Designing a minibinder against the universal stress protein NhaX

A lysine closes the target chain, bringing a positive charge to the tip of a β-strand that lies beside a serine-rich helix. This is the binding site on our target, universal stress protein NhaX from Dialister micraerophilus. Every structure and effect described here is a model's prediction, and none has been checked by experiment.

Target sequence: MIMEGGIQMLNYKNILVPYDGSDHARKALEHAIDLAQCSKECKMYIATIFSKAKALKHSEEKSVEELRQIAKDELEKAAAKVPETVKKETIFLEGEPRPELLMLAEEHNCDLIVMGSRGLGPIEGILMGSVSSYLVSHSKAQVYIIK

Starting binder, 76 residues: SFTFIREVNNMKIRVVKDGEDIHIHIPKNFDELSAAERAKNGAVFEKLLKVVLGYDPTMSDEEFERQLQEVVDEAQ

Predicted structure:
């Protein structure tokens, strides 16, 4: 058995990665990939929850449809960063992040959620406090926040 | 690197800082907690996140630990 850089072997089975294309989400994705590579038989679920309500509040610069397409494109870019040796699935849903992410974690039996400290959806800079605390309170999954 | 490990209300908390990289890890025993305990733990977690988000590279590790410890102390 070989110790890999002082990291003990991990045993996460299903990792949920909320993703909105922000720098914080990209950093979280990189950490999740590392965790998945150190885990035996791990699958990653990279999920974008598009909020039409939030997009409508910001439609002055771009239409809701443009924002939706940007979010879909960012999700595909995220999937492309995952090494071929790591099983992955992308999920694009429209709705409220808190209940949708909880549902996904339960549906896919996720034992870990890796997310950025800021930003879900098309608006960067919004604090993730209510989403992450909701998941800490309601999900069986461990929660890992990357700043 | 700096590591802060505590247990509050049966929730283990691990905060790691390596340079400017900071992460919070909450290992959970969900099935051993009541709904009330889980809600309280969500509130504690939110306060920890605010400390982490307020981290400034000029802040010493001692001051960062002090702020994290205040959250733990208030929750006990």
């Amino acid at each position: 058995m070989i110790m890999e850089g002082g990291i003990q072997m991990l045993n996460y089975k299903n990792i949920l990665v909320p993703y909105d294309g922000s720098d914080h989400a990209r950093k979280a994705l990189e950490h999740a990939i590392d965790l998945a590579q150190c885990s035996k038989e791990c699958k990653m679920y990279i999920a974008t929850i598009f909020s039409k309500a939030k997009a409508l509040k910001h439609s002055e610069e771009k239409s809701v449809e443009e924002l939706r397409q940007i979010a879909k494109d960012e999700l595909e870019k995220a999937a492309a960063k995952v090494p071929e040796t790591v099983k992955k699935e992308t999920i694009f849903l429209e709705g409220e992040p808190r209940p949708e992410l909880l549902m996904l974690a339960e549906e896919h039996n996720c034992d870990l959620i890796v997310m950025g400290s800021r930003g879900l959806g098309p608006i960067e800079g919004i604090l993730m406090g209510s989403v992450s605390s909701y998941l800490v309170s309601h999900s069986k999954a461990q929660v890992y926040i990357i700043k | 690197s700096f590591t802060f490990i505590r247990e509050v209300n049966n929730m283990k908390i691990r905060v790691v800082k390596d340079g400017e990289d900071i992460h919070i890890h909450i290992p959970k025993n969900f099935d051993e907690l009541s709904a009330a305990e889980r809600a309280k733990n969500g509130a504690v977690f939110e306060k920890l996140l605010k400390v982490v988000l307020g981290y400034d590279p000029t802040m010493s590790d001692e001051e960062f630990e002090r702020q994290l410890q205040e959250v733990v102390d208030e929750a006990q």

The binder's third strand pairs with the target's terminal strand: binder Ile22, Ile24 and Ile26 form backbone hydrogen bonds with target Lys147, Ile145 and Val143. The binder's helix lies alongside. All mutations are in the binder, and each mutant is built from and compared with the current lead, initially this starting design.

What happens with Phe30Tyr/Arg38Gln, in a loop and the helix? The pair is predicted to be severely damaging. In the lead, Phe30 rests against target His138, Ser139 and Lys140, while Arg38 lies against target Ser137 and hydrogen-bonds to it through the backbone. The mutant cannot be placed reliably, so we cannot tell whether the added hydroxyl or the lost charge matters more.

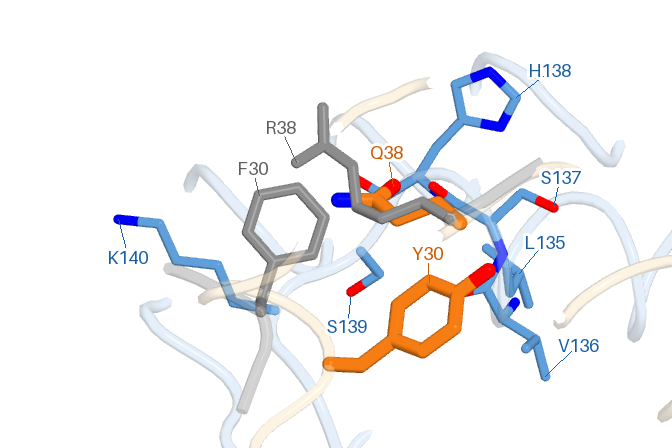
Phe30Tyr/Arg38Gln overlaid on the lead's pose near target Ser137 to Lys140, with old side chains gray, new ones orange and target residues blue. The close-ups each come from a single predicted structure, whose polar contacts are dashed; the text follows the consensus of the predictions, so the two can differ.

How does Lys28Asp/Phe30Met fare? It is predicted to be tolerated, with little net change, and the lead stays. Lys28, on the pairing strand, donates hydrogen bonds to the backbone of target Val136 and Ser139, whereas aspartate only grazes Lys140 and Gln142. Met30 settles against target Val136. New contacts from binder Pro27, Glu46 and Leu49 may offset the losses.

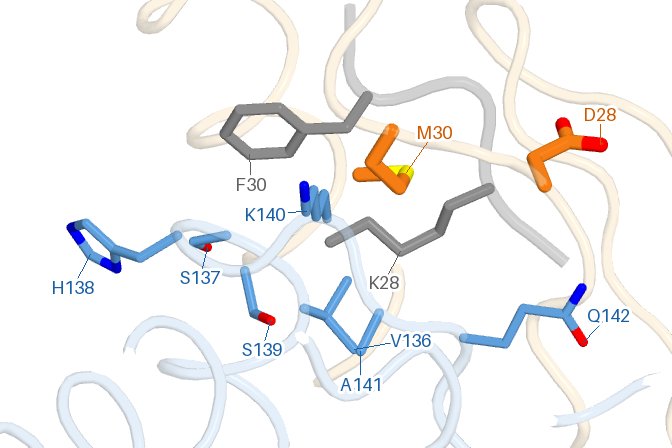
Lys28Asp/Phe30Met beside target Val136 to Gln142.

What about Arg38Ala/Leu49Tyr, both in the helix? The modelled interaction gets much weaker. Alanine keeps the contacts with target Ser137. Tyr49, where leucine made only glancing contact, presses against target Ser117, Met128, Gly129 and Ile145 and hydrogen-bonds to the Ser117 backbone. Binder Phe30 loses target His138, but the contacts hardly explain so large a drop.

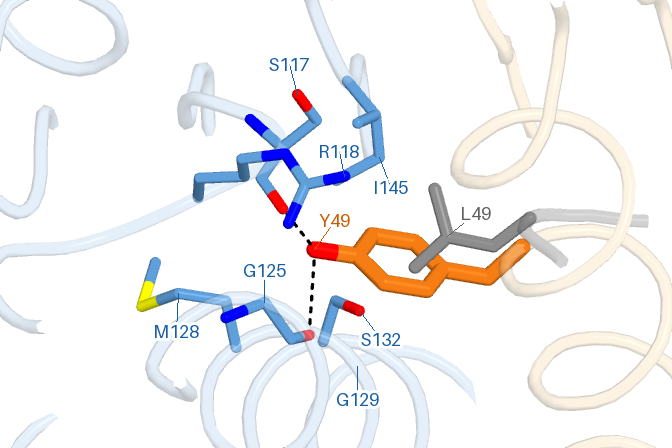
Leu49Tyr among target Ser117, Met128, Gly129 and Ile145.

Where does Gly42Ala/Phe45Leu take the helix? It comes out far behind in the prediction. Phe45 covers target Ser132, Ser133, Val136 and Ile145; leucine no longer reaches Ser132. Ala42 now leans on target Ser133, and binder Lys28 loses its bond to target Ser139. Despite gains elsewhere, the smaller side chain may fill this patch less well, or the added methyl may shift the helix.

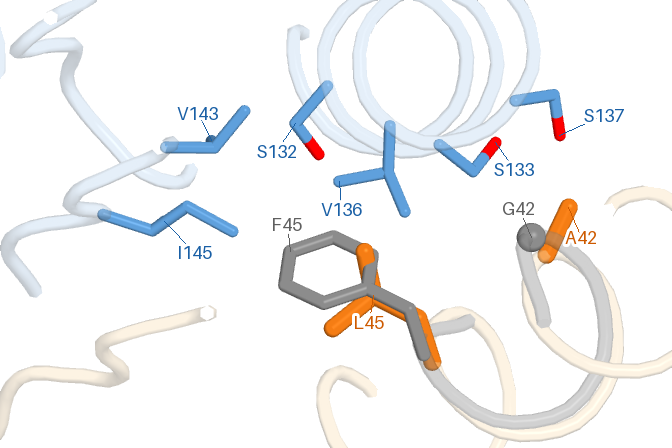
Gly42Ala/Phe45Leu facing target Ser132, Ser133, Val136 and Ile145.

What follows from Phe45Asn/Leu49Ala, a helical turn apart? This mutant is far less likely to bind, by the model, and has no trustworthy placement. Both mutations remove greasy bulk facing target Ile145, and asparagine is probably a poor partner for that residue and Val136.

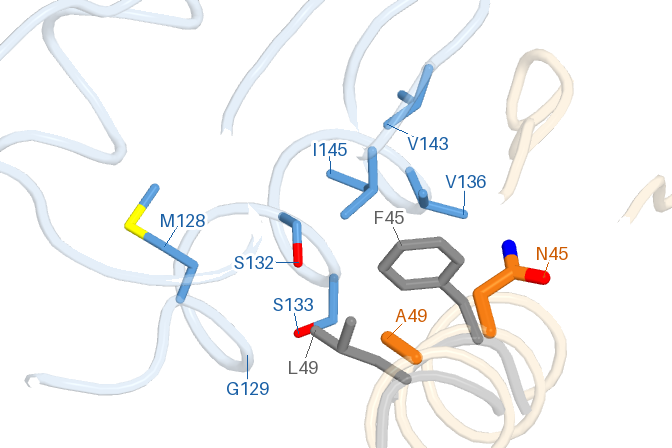
Phe45Asn/Leu49Ala overlaid on the lead's pose near target Ser132, Val136 and Ile145.

And Lys12Gln/Leu53Glu, in the second strand and the helix? The pair is predicted to be advantageous and becomes the current lead. Position 12 has no steady target contact either way. Leu53 only brushes target Ser117, Arg118 and Lys147, but glutamate hydrogen-bonds to Ser117, forms a salt bridge with Arg118, touches Leu127 and bonds to Lys147 through its backbone. An acid suits this positive corner and probably explains the gain, though it is not tried alone.

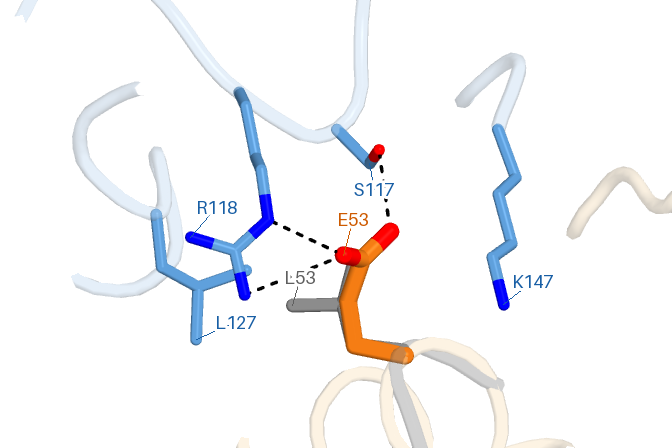
Leu53Glu with target Ser117, Arg118, Leu127 and Lys147.

What do the tyrosines of Ile24Tyr/Phe45Tyr do? They are computed to be strongly unfavorable, and no dependable complex emerges. In the lead, both positions meet target Ile145, through the backbone at 24 and the ring at 45. Larger, hydroxyl-bearing side chains may crowd this nonpolar region.

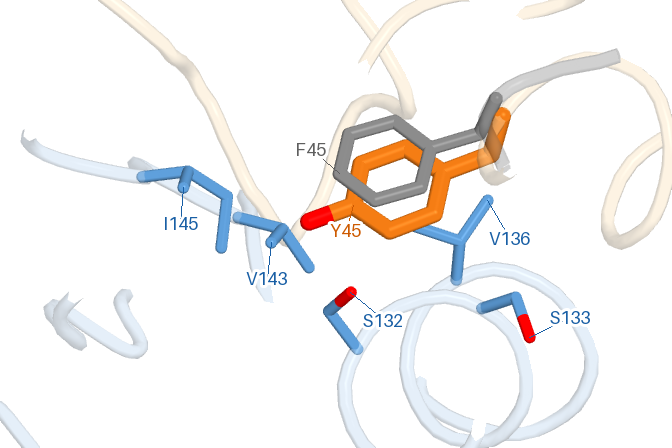
Phe45Tyr overlaid on the lead's pose beside target Ser132, Val136 and Ile145.

How does the model treat the conservative pair Ile26Val/Arg38Lys? It comes out behind in the prediction. Val26 still pairs with the backbone of target Val143 but, being shorter, stops packing against it. Lys38 remains on target Ser137 but loses the hydrogen bond to that residue's backbone. Either loss could contribute.

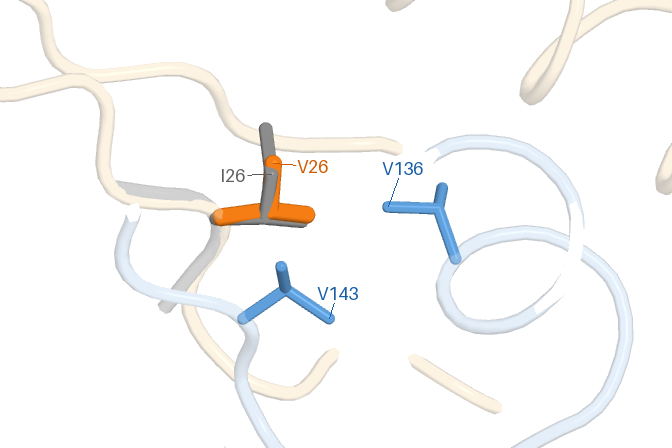
Ile26Val next to target Val136 and Val143.

What comes of His23Leu/Phe45Gly, in the pairing strand and the helix? The modelled interaction gets far weaker. Leu23 gives up histidine's hydrogen bond to target Tyr144, yet still nestles against Tyr144 and Ile146 and adds His31. Gly45 has no steady contact, and binder Arg38 lets go of target Ser137. Losing the ring plausibly unseats the helix.

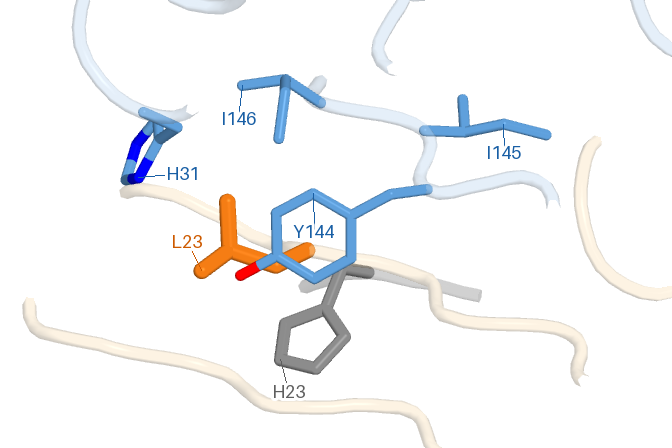
His23Leu with target His31, Tyr144 and Ile146.

What if Ile22Tyr/Val52Asp changes the neighbors of target Lys147? The pair is computed to be unfavorable. Asp52 keeps valine's contacts and adds a salt bridge to Lys147. However, Tyr22 loses the backbone pairing and lies against target Ile146. Binder Asp21 now pairs with Lys147, and binder His23 with Ile145, abandoning their respective contacts with target Lys27 and Tyr144. The strand seems to slip by a residue, which may cost more than the salt bridge earns.

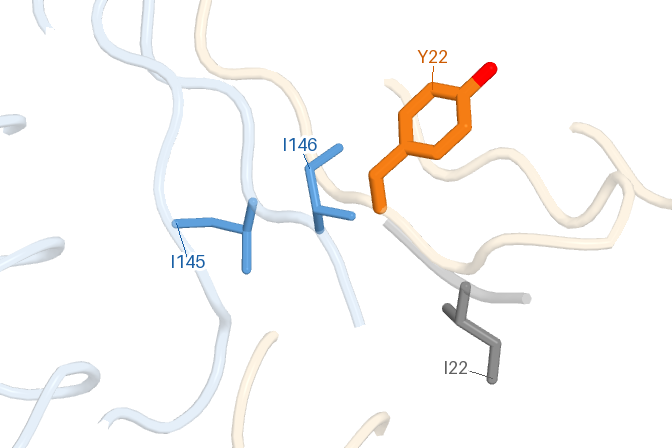
Ile22Tyr near target Ile145 and Ile146, with the earlier binder overlaid on the new pose.

What is the effect of Ile24Leu/Gly54Glu, in strand and helix? The mutant is more likely to bind, by the model, and both mutations are carried forward. Leu24 preserves the pairing with target Ile145, while Glu54 comes just within reach of target Lys147, which glycine did not. Binder Asp21 gains a hydrogen bond to target His31 and Phe45 reaches target Val143, although His23 leaves target Ile146. Subtle repacking or charge attraction may be responsible.

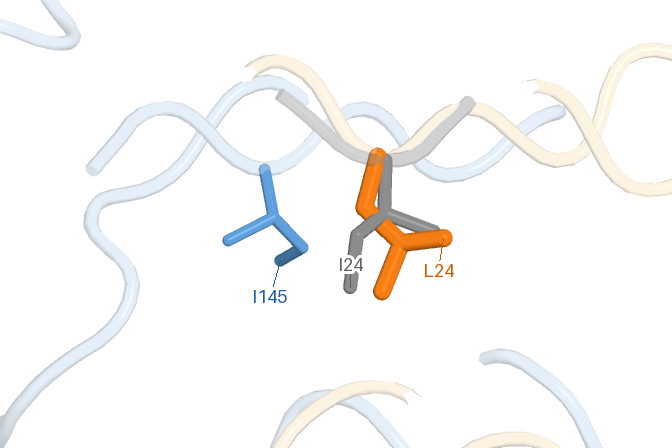
Ile24Leu beside target Ile145.

How about Leu24Pro/Ala39Ile? The prediction is that it is highly damaging, with no reliable binding arrangement. Proline lacks the backbone NH used in strand pairing, so it probably disrupts the link to target Ile145. Isoleucine also adds bulk in the helix where alanine just skims target Ser137.

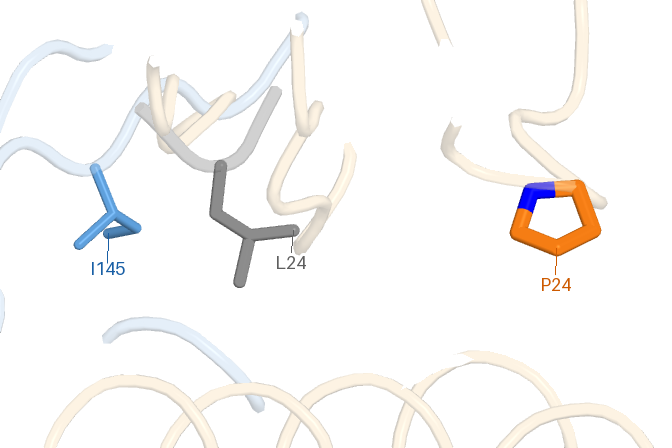
Leu24Pro overlaid on the lead's pose at target Ile145.

What does Ile26Leu/Leu49Asp bring? It falls far behind in the prediction, and its position on the target is uncertain. Leucine reshapes the residue paired with target Val143, while aspartate puts a charge where Leu49 lightly meets target Ser117, Ser132 and Ile145. Burying that charge could be costly.

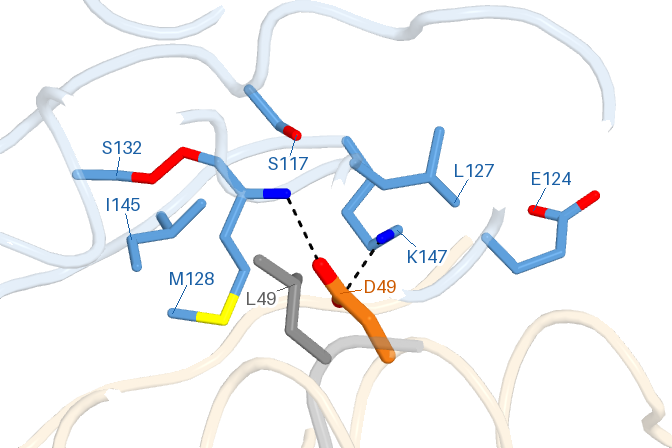
Leu49Asp near target Ser117, Ser132 and Ile145.

Where does Leu24Gly/Arg38Glu land? It is computed to be very unfavorable, without a credible placement. Glycine may loosen the strand opposite target Ile145, and glutamate reverses the charge beside target Ser137. Their effects cannot be separated.

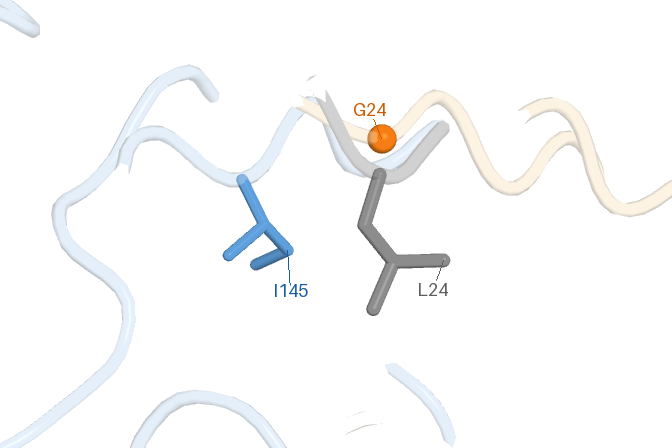
Leu24Gly beside target Ile145.

What happens under His25Thr/Arg38Ser? The modelled interaction gets much weaker. Thr25, on the pairing strand, touches target Gln142 and Tyr144 but loses histidine's hydrogen bond to Gln142. Ser38 keeps the bonds to target Ser137, yet binder Phe30 comes away from target His138, Ser139 and Lys140. Arginine may help position that loop, something its direct contacts would not reveal.

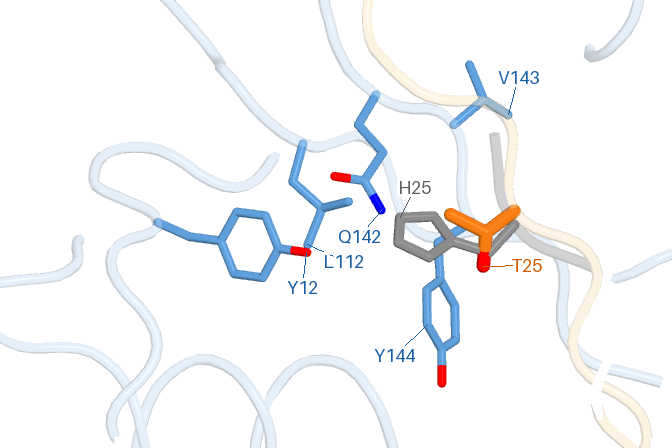
His25Thr near target Gln142, Val143 and Tyr144.

And His23Val/Pro27Gly, both on the pairing strand? This pair is predicted to be advantageous and takes over as the current lead. Val23 stays against target Tyr144 but drops the hydrogen bond to it and the contact with His31. Gly27 loses proline's backbone bond to target Gln142 and only brushes Gln142 and Ile7. Some other contacts fade too, while binder Ile5 and Gln12 reach target Glu4, Gly6 and Ile7. Those new contacts, or valine's preference for strands, may outweigh the losses.

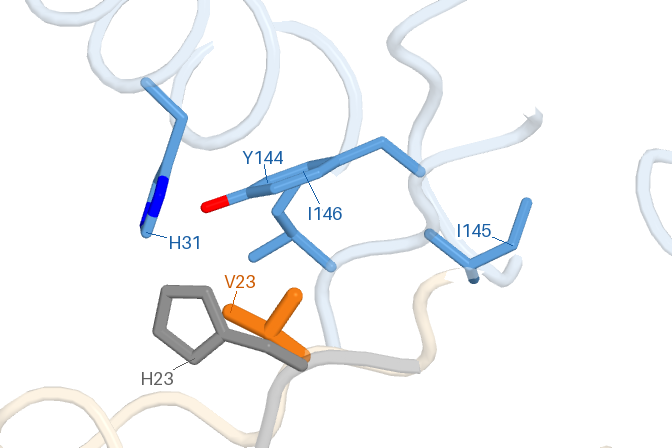
His23Val near target His31, Tyr144 and Ile146.

That mutant is the best overall. It carries Lys12Gln/His23Val/Ile24Leu/Pro27Gly/Leu53Glu/Gly54Glu and comes out far ahead of the start in the prediction, with a confidently modelled interface.

Final binder: SFTFIREVNNMQIRVVKDGEDIVLHIGKNFDELSAAERAKNGAVFEKLLKVVEEYDPTMSDEEFERQLQEVVDEAQ

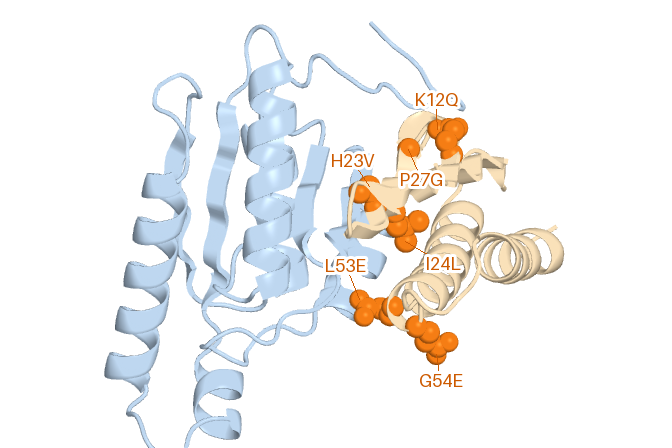
The whole final complex, with the target pale blue, the binder pale orange and side chains that differ from the start shown as orange spheres.

So what does this target want? Because mutations come in pairs, individual preferences remain inferences. The predictions favor a binder strand held in register, with aliphatic residues at 22, 24 and 26 pairing with target Lys147, Ile145 and Val143. Along it, they favor Asp21 near target Lys27 and His31, valine at 23 against Tyr144, and His25 bonded to Gln142. Binder Lys28 and Phe30 engage the loop around target Ser139, though they can be replaced together at little predicted cost.

On the helix, the predictions favor arginine at 38, phenylalanine at 45 over target Val136 and Ile145, leucine at 49, and glutamates at 53 and 54 toward target Arg118 and Lys147. Every mutant altering 38, 45 or 49 falls behind. The predictions also argue against proline, glycine or tyrosine at 24, and against gaining a contact at the expense of the strand's register.